The target was a response regulator transcription factor from Anaerolinea, possibly a single domain of it.

Target sequence: MTRILFLPDPHTLLWLEEGQPAEAILEALQRGEWIPPAPFHELPCADLRAMQIEDMVLITRAEPRAVVQPYLPNLSRRQMEVLKGLADGLTTRQIAHRLRISTRTVYLYVADLKRRFDAGTRAELVRRAMIVLSSLRR

Starting nanobody, numbered sequentially rather than by an antibody scheme: QVQLQESGGGLVQPGGSLRLSCIASGRTDDINAMGWFRQVPGKERTFVSGIVINTDITYYVNSVKGRFTISRDRAKNTVYLQMNSLKPEDTAVYYCAAFVLLALKSYWGQGTQVTVSS

Predicted structure:
């Protein structure tokens, strides 16, 4: 099953599942053969933008990153600062030094971020955050 | 991170009604959309209805339009599917789902059986 996130306008977020692989969905869009769900089934494929993200397909009418921004919950300033340090390859101690907080406090932020992004490891957290914040949010 | 619990399925005669409920718990603040899917044995799970949490805009597959109504109780993190004018082809296991964009995931309930039979 391929998961589709369909965002045809700023007020609509719909997720779908289709049995065909993501690449086939993208090809169907390019050929004008993908049929949006009701009530959007008259929306022409030429008006759609799509991108594949891992095993998911994002379909929108506008630039995908601009459309998803209203649906992303805000991360706090501290959460973003910790994530930036992780993405820069900094250790817990280096992040603590940069932010002038304790290593225990950094650990608690990392644990909370892992829960929020549903990530089991630090490496998985960084990867998922980069997908969400760099590929989708901008 | 998100747990979903469905209830309300059962056996009903054609033309009858059922009301499904789905309670969300855990990390519910990040849920972007909730909805219902259904599955007949040996077939793929298919979309039935959804609701966008921040706008309450609702969506339906054509085969249930006018018969099914999705709604939610914001205070209880609960989504409902009112199913009216039920037909034998509505017989399926109904799953509640929640989509969380930060996790790039859907979370699923255990399913509840709906059987429409004379």
């Amino acid at each position: 099953m391929t998961r589709i996130l369909f965002l045809p306008d700023p007020h609509t977020l719909l997720w779908l599942e289709e049995g065909q692989p993501a690449e086939a969905i993208l090809e169907a869009l390019q050929r004008g053969e993908w049929i949006p769900p009701a009530p959007f089934h008259e929306l022409p494929c030429a008006d759609l933008r799509a991108m594949q993200i891992e095993d998911m397909v994002l379909i929108t009418r506008a630039e995908p990153r601009a459309v998803v921004q209203p649906y992303l919950p805000n991360l706090s300033r501290r959460q973003m600062e910790v994530l930036k340090g992780l993405a820069d390859g900094l250790t817990t101690r280096q992040i603590a030094h940069r932010l002038r907080i304790s290593t225990r406090t950094v650990y608690l932020y990392v644990a909370d971020l892992k829960r929020r992004f549903d990530a089991g490891t630090r490496a998985e957290l960084v990867r998922r955050a980069m997908i969400v914040l760099s590929s989708l949010r901008r | 991170q998100v747990q979903l619990q469905e209830s309300g399925g059962g056996l009903v005669q054609p033309g009858g009604s059922l009301r499904l409920s789905c309670i969300a718990s855990g990390r519910t603040d990040d849920i972007n959309a909730m909805g219902w899917f259904r599955q007949v044995p040996g077939k793929e799970r298919t979309f039935v209805s959804g609701i966008v949490i921040n706008t309450d805009i609702t969506y339906y597959v054509n085969s249930v339009k006018g018969r099914f109504t999705i709604s939610r109780d914001r205070a209880k993190n609960t989504v409902y599917l009112q199913m009216n004018s039920l037909k034998p082809e509505d017989t399926a296991v109904y799953y509640c789902a929640a989509f969380v964009l930060l996790a790039l995931k859907s979370y699923w309930g255990q399913g509840t059986q709906v059987t429409v039979s004379s």

All structures and outcomes here were predicted by computation, and none was measured in an experiment.

## Mutant 1: K105L and S106Y

Flag on K105L with S106Y: a large predicted affinity loss against the starting design, the first reference. In CDR3, Lys105 had formed a salt bridge with the target's Asp118, while Ser106 had only grazed its Arg3 and Trp15. Leucine cannot keep that bridge, and tyrosine needs much more room, so either could have been responsible. The mutant could not be placed reliably on the target.

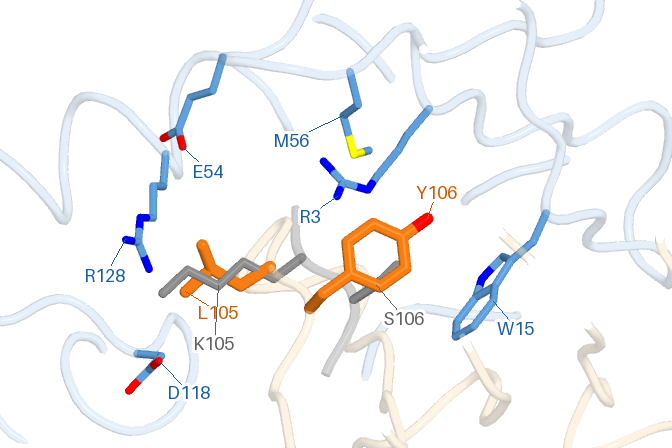
K105L and S106Y with target Arg3, Trp15, Asp118 and Arg128, showing old side chains in gray, new ones in orange and target residues in blue. Only one of the repeated predictions is pictured each time, with dashes for its possible hydrogen bonds; some don't hold up in repeat predictions, and the text doesn't count them.

## Mutant 2: N54S and L104W

The N54S/L104W mutant's predicted affinity decreased sharply. Asn54 in CDR2 had rested against the target's Tyr71. Leu104 in CDR3 had touched the target's Ile131 and Val132, with its backbone hydrogen-bonded to Arg3. Tryptophan may have been too bulky for that hydrophobic patch, but no dependable complex emerged to show this.

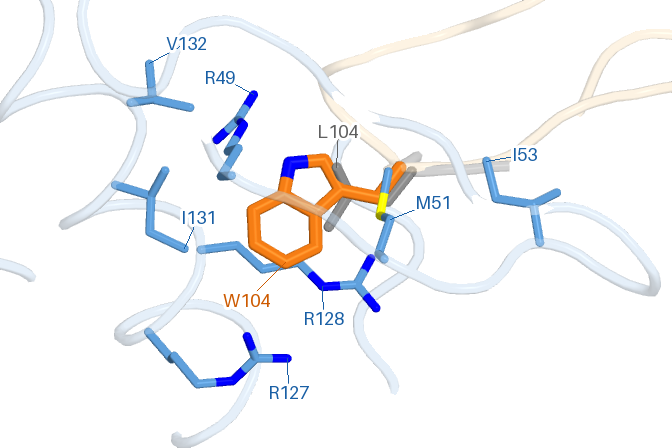
L104W with target Arg128, Ile131 and Val132.

## Mutant 3: D30N

The D30N mutant's affinity was estimated to be far lower than that of the reference. Asp30 in CDR1 had made a salt bridge with the target's Arg116. Asparagine is nearly the same shape but neutral, so the loss of a well-defined binding mode suggested that the charge itself mattered.

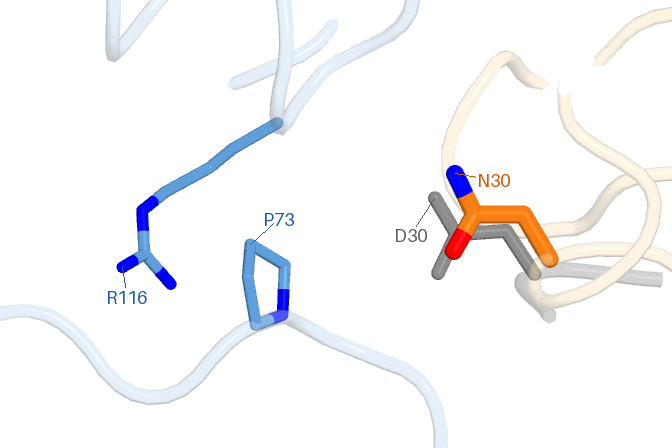
D30N with target Pro73 and Arg116.

## Mutant 4: A33F

By the model's reckoning, A33F made a much weaker binder than the reference. The methyl group of Ala33 in CDR1 had sat against the target's Trp15. Aromatic rings can pair well when there is space, but a phenyl ring probably overfilled this spot. The mutant's position remained unresolved.

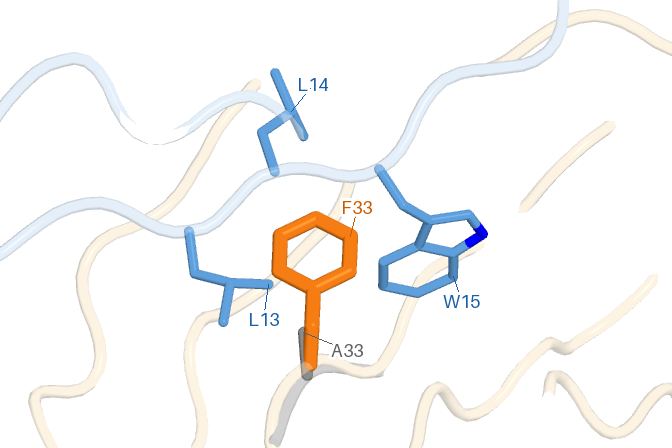
A33F laid onto the reference pose, with target Leu13, Leu14 and Trp15.

## Mutant 5: F99K

The predicted effect of F99K was much weaker binding. Phe99 in CDR3 had nestled among the target's Leu5, Trp15 and Met56. Lysine would exchange a flat nonpolar surface for a charge that is costly to bury, which plausibly explained why no convincing complex was found.

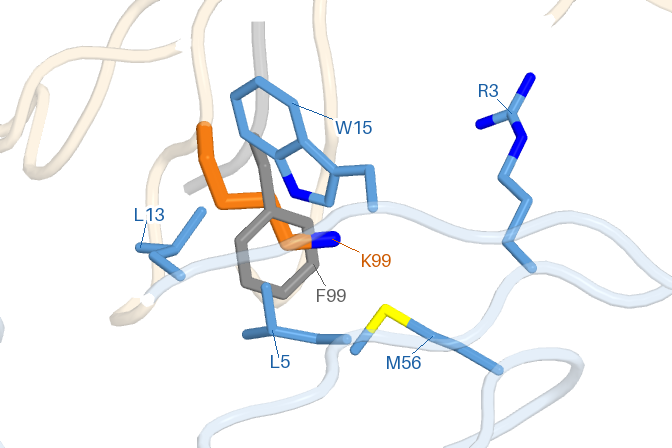
F99K with target Leu5, Trp15 and Met56.

## Mutant 6: D30N and N54S

With D30N and N54S, the complex was expected to be far less stable. The replacements removed the charge facing the target's Arg116 and shortened the side chain beside its Tyr71, leaving the binding mode uncertain. D30N alone had already caused a large predicted loss, so little could be learned about Ser54.

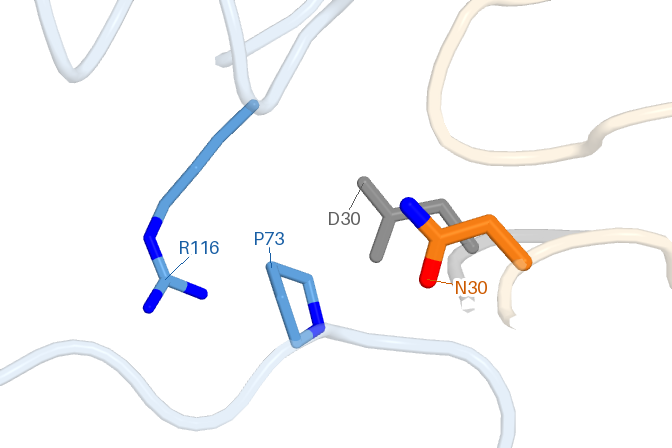
D30N with target Pro73 and Arg116.

## Mutant 7: L101M and K105Y

Flag on L101M with K105Y: a steep drop in modelled affinity. Leu101 in CDR3 had lain against the target's Tyr71 and Leu72. Methionine is also hydrophobic, though more flexible, whereas tyrosine at 105 gave up the salt bridge to the target's Asp118. As in mutant 1, the nanobody could not be placed, making the lost charge a shared but unproven suspect.

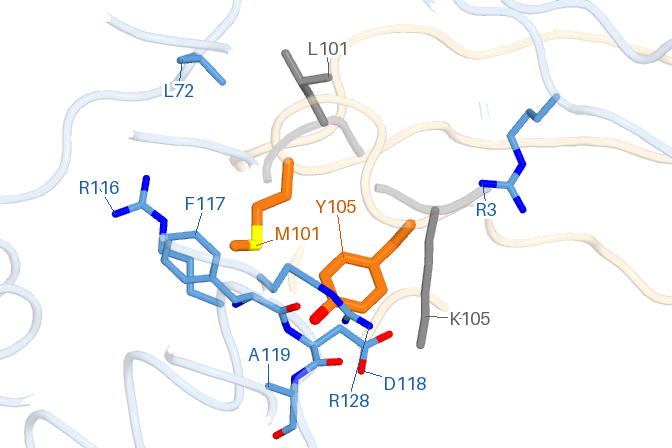
L101M and K105Y laid onto the reference pose, with target Leu72, Asp118 and Arg128.

## Mutant 8: I57D

The I57D mutant's computed affinity fell steeply. Ile57 in CDR2 had leaned on the target's His11, and the mutant had no reliable orientation. Aspartate can pair with histidine, but this position apparently benefited more from nonpolar surface than from a short, strongly hydrated side chain.

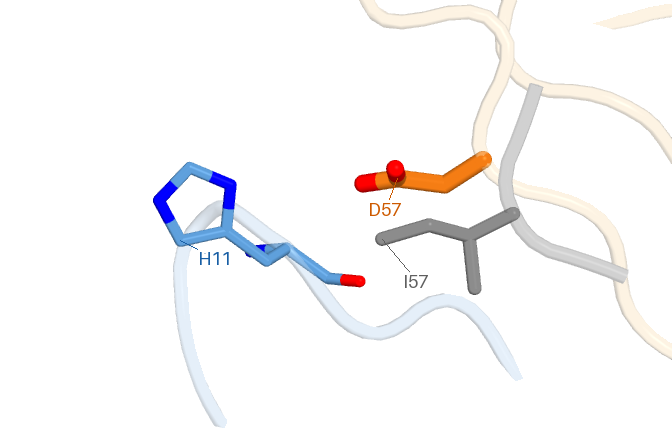
I57D with target His11.

## Mutant 9: N32E

The N32E mutant's affinity was estimated to be well below that of the reference. Asn32 in CDR1 had hydrogen-bonded to the backbone of the target's Tyr71. Glutamate is longer, charged and normally unable to donate a hydrogen bond from its side chain. Any of these differences might have unsettled the complex, whose arrangement became uncertain.

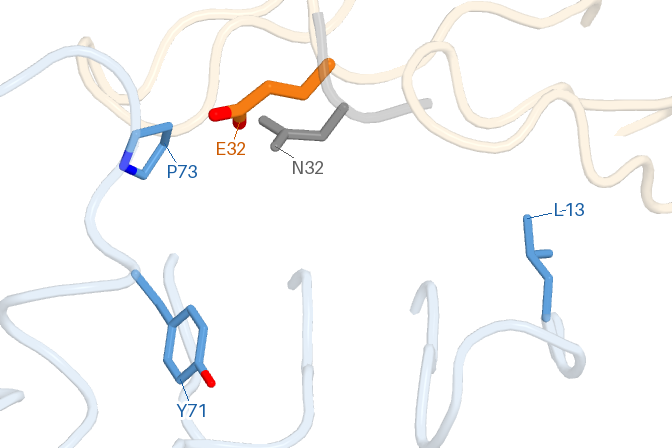
N32E with target Leu13, Tyr71 and Pro73.

## Mutant 10: A33V and A98R

By the model's reckoning, A33V with A98R bound far more weakly than the reference. Ala33 had contacted the target's Trp15, which Ala98 in CDR3 had only brushed. No credible complex was obtained. A long, charged arginine was the more drastic replacement, but its effect could not be separated from valine's.

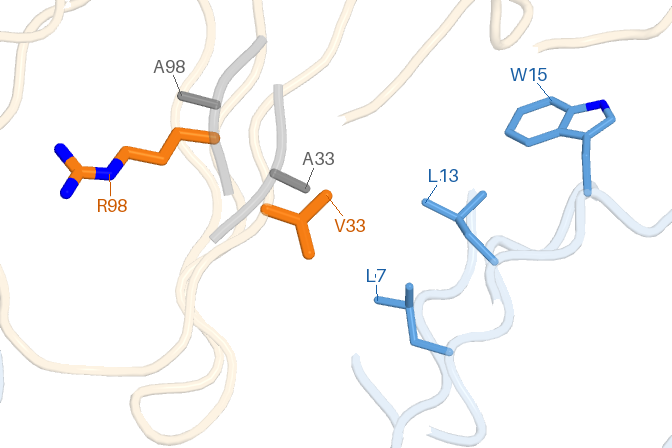
A33V and A98R with target Leu7, Leu13 and Trp15.

## Mutant 11: A33T and Y59I

The predicted effect of A33T with Y59I was stronger binding, and this mutant became the reference. In CDR2, Ile59 kept the contact that Tyr59 had made with the target's Leu14 and added Pro37. Thr33 lost alanine's contact with the target's Trp15 and only skimmed Leu13 and Leu14. A compact aliphatic side chain at 59 may have suited the nonpolar surface, although neither replacement was tried alone.

Elsewhere, the binder's Phe47 reached the target's Pro37, while Gln1 and Glu44 gained hydrogen bonds to the target's Asp118 and Gly19 backbone, respectively. The binder's Asn32 lost its bond to Tyr71, so that bond was evidently dispensable here. Its Tyr107 fitted less closely against Asp118 but stayed hydrogen-bonded to it.

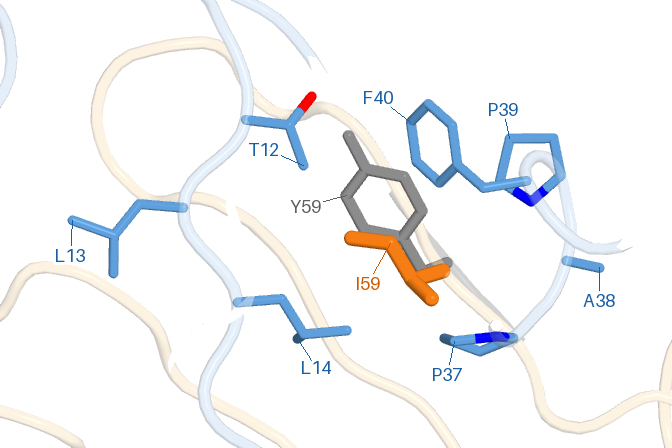
Y59I with target Leu14, Pro37 and Phe40.

## Mutant 12: I57Q and L102D

With I57Q and L102D added, the complex was expected to be much less stable than the new reference. Ile57 had touched the target's His11, and Leu102 in CDR3 had fitted against its Pro73, Arg116 and Phe117. Both replacements traded hydrophobic surface for polarity, which the nearby arginine apparently could not offset. No trustworthy structure resulted.

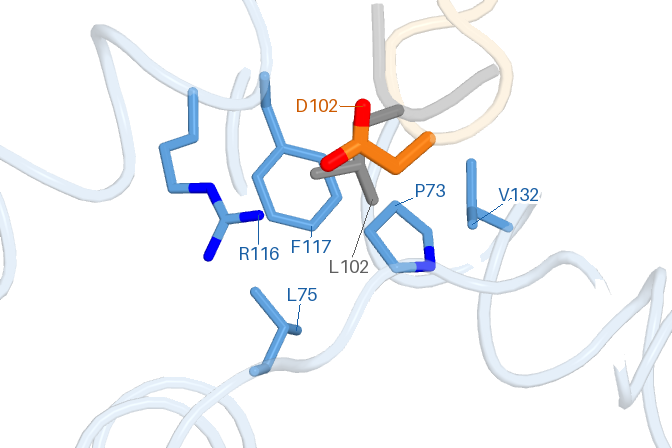
L102D laid onto the reference pose, with target Pro73, Arg116 and Phe117.

## Mutant 13: L101R and Y107W

Flag on L101R with Y107W: a major loss of computed affinity. Leu101 now lay against the target's Leu13 and Tyr71, while Tyr107 in CDR3 hydrogen-bonded to its Asp118. Arginine brought charge to a largely nonpolar spot, and tryptophan removed the hydroxyl. Either might have accounted for the ill-defined complex.

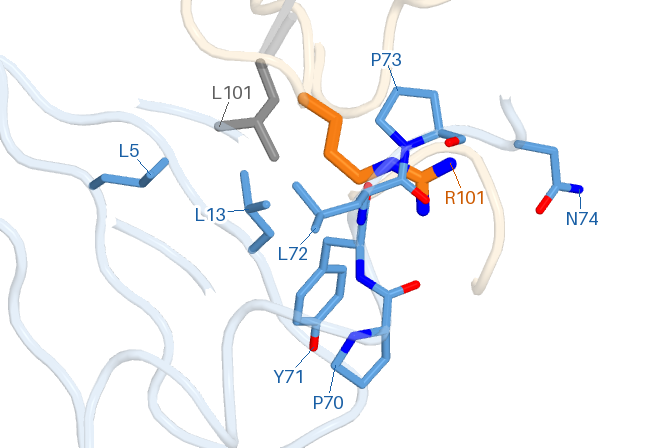
L101R laid onto the reference pose, with target Leu13, Tyr71 and Leu72.

## Mutant 14: V52I and Y107T

The V52I/Y107T mutant's modelled affinity decreased greatly, and its placement was unclear. Val52 in CDR2 had been touching the target's Thr12, where a larger side chain may have caused crowding. Threonine at 107 retained a hydroxyl, but probably lacked tyrosine's reach to the target's Asp118.

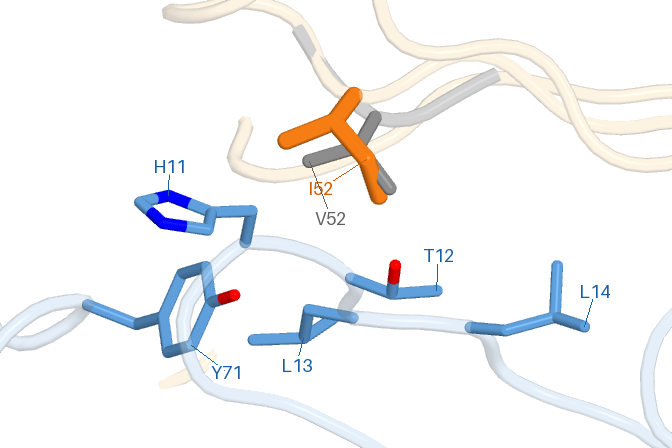
V52I with target Thr12, Leu13 and Leu14.

## Mutant 15: G50M and A103S

Affinity with G50M and A103S was estimated to be much lower than that of the reference. Gly50 in CDR2 had made no persistent target contact, and Ala103 in CDR3 had bonded to the target's Arg128 through its backbone, as serine also could. The old contacts did not explain the loss, and the new ones could not be determined.

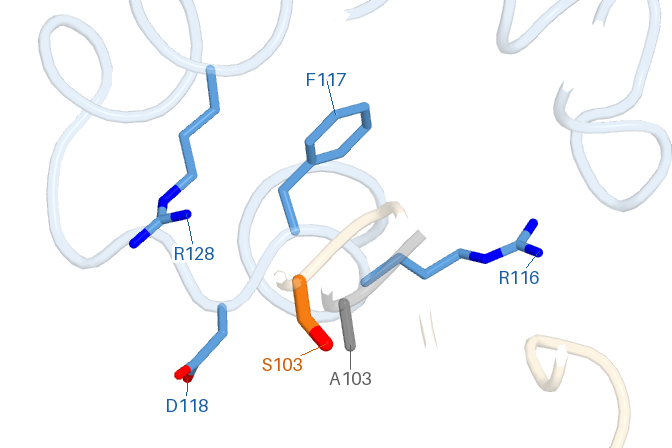
A103S with target Phe117, Asp118 and Arg128.

## Mutant 16: F99V and A103M

By the model's reckoning, F99V with A103M gave a far weaker binder. Phe99 had spanned the target's Leu5, Leu13 and Trp15, and valine was probably too small to do likewise. Methionine might also have disturbed the backbone bond from position 103 to the target's Arg128. With no settled binding mode, the cause remained open.

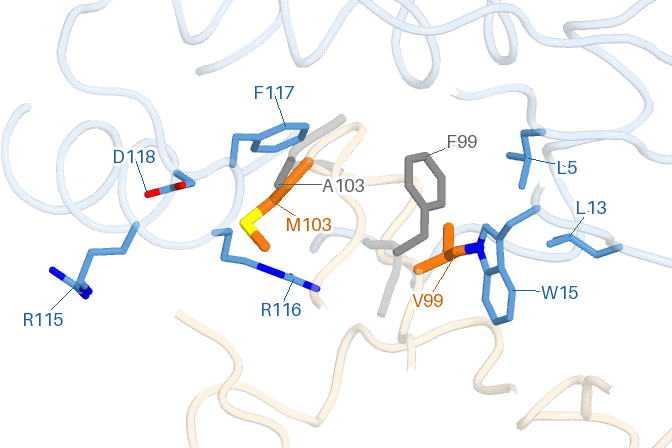
F99V and A103M with target Leu5, Leu13, Trp15 and Phe117.

## Mutant 17: V52S

The predicted effect of V52S was much stronger binding, making this mutant the reference. Whereas Val52 had simply touched the target's Thr12, Ser52 hydrogen-bonded to the backbone of its Leu13 and contacted Leu14. A small polar side chain probably let CDR2 settle closer while satisfying a backbone group, which neither valine nor isoleucine could do.

The binder's Thr33 now sat firmly against the target's Leu14 and Trp15, and its Glu44 switched from the Gly19 backbone to that of Met1. The binder's Gln1 lost its bond to Asp118, and its Phe47 left Leu14.

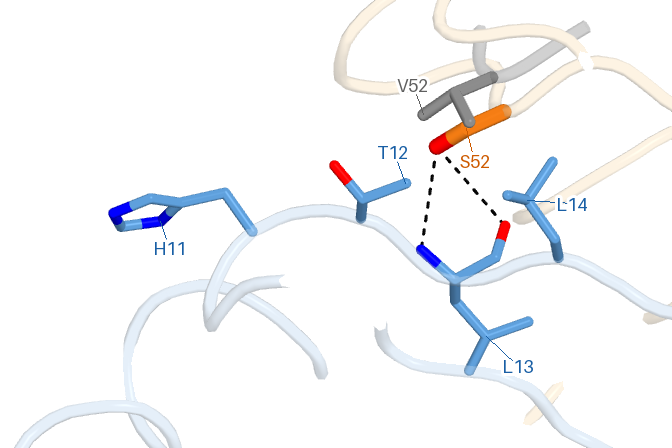
V52S with target Thr12, Leu13 and Leu14.

## The resulting design and the target's preferences

The best design carried A33T, V52S and Y59I. It was predicted to bind far better than the starting nanobody, through a confidently modelled interface.

Final sequence: QVQLQESGGGLVQPGGSLRLSCIASGRTDDINTMGWFRQVPGKERTFVSGISINTDITIYVNSVKGRFTISRDRAKNTVYLQMNSLKPEDTAVYYCAAFVLLALKSYWGQGTQVTVSS

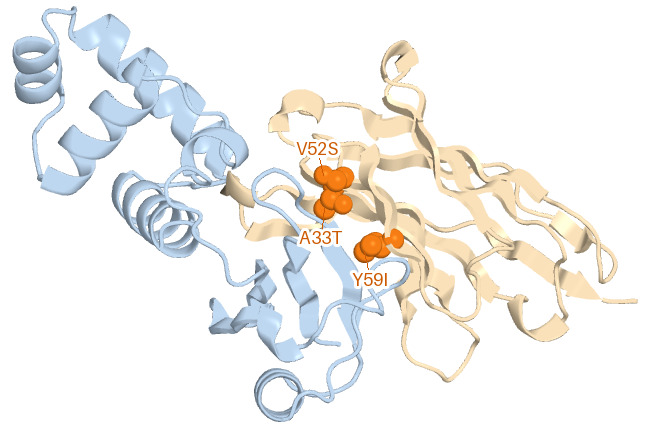
The whole final complex, with the target in pale blue, the binder in pale orange and the A33T, V52S and Y59I side chains as orange spheres.

The predictions favored a close fit along the target's His11 to Glu17. The binder's Ser52 supplied a small hydrogen-bonding side chain and Thr33 a compact one beside the target's Trp15. Its nonpolar Ile57 and Ile59 together covered the target's Thr12, Leu14, Leu16, Pro37 and Phe40.

They also favored a hydrophobic CDR3, with aromatic Phe99 against the target's Leu5, Trp15 and Met56, and leucines at 101, 102 and 104 against a surface including its Leu13, Phe117, Ile131 and Val132. Complementary charges completed the interface, pairing the binder's Asp30, Arg45 and Lys105 with the target's Arg116, Glu17 and Asp118, respectively.

Evidence for the leucines and Lys105 came only from paired replacements, and Arg45 was never varied. The clearest things to avoid, each predicted to be very costly alone, were neutralizing the binder's Asp30, placing a bulky ring at 33, and introducing an acid at 32 or 57 or a lysine at 99.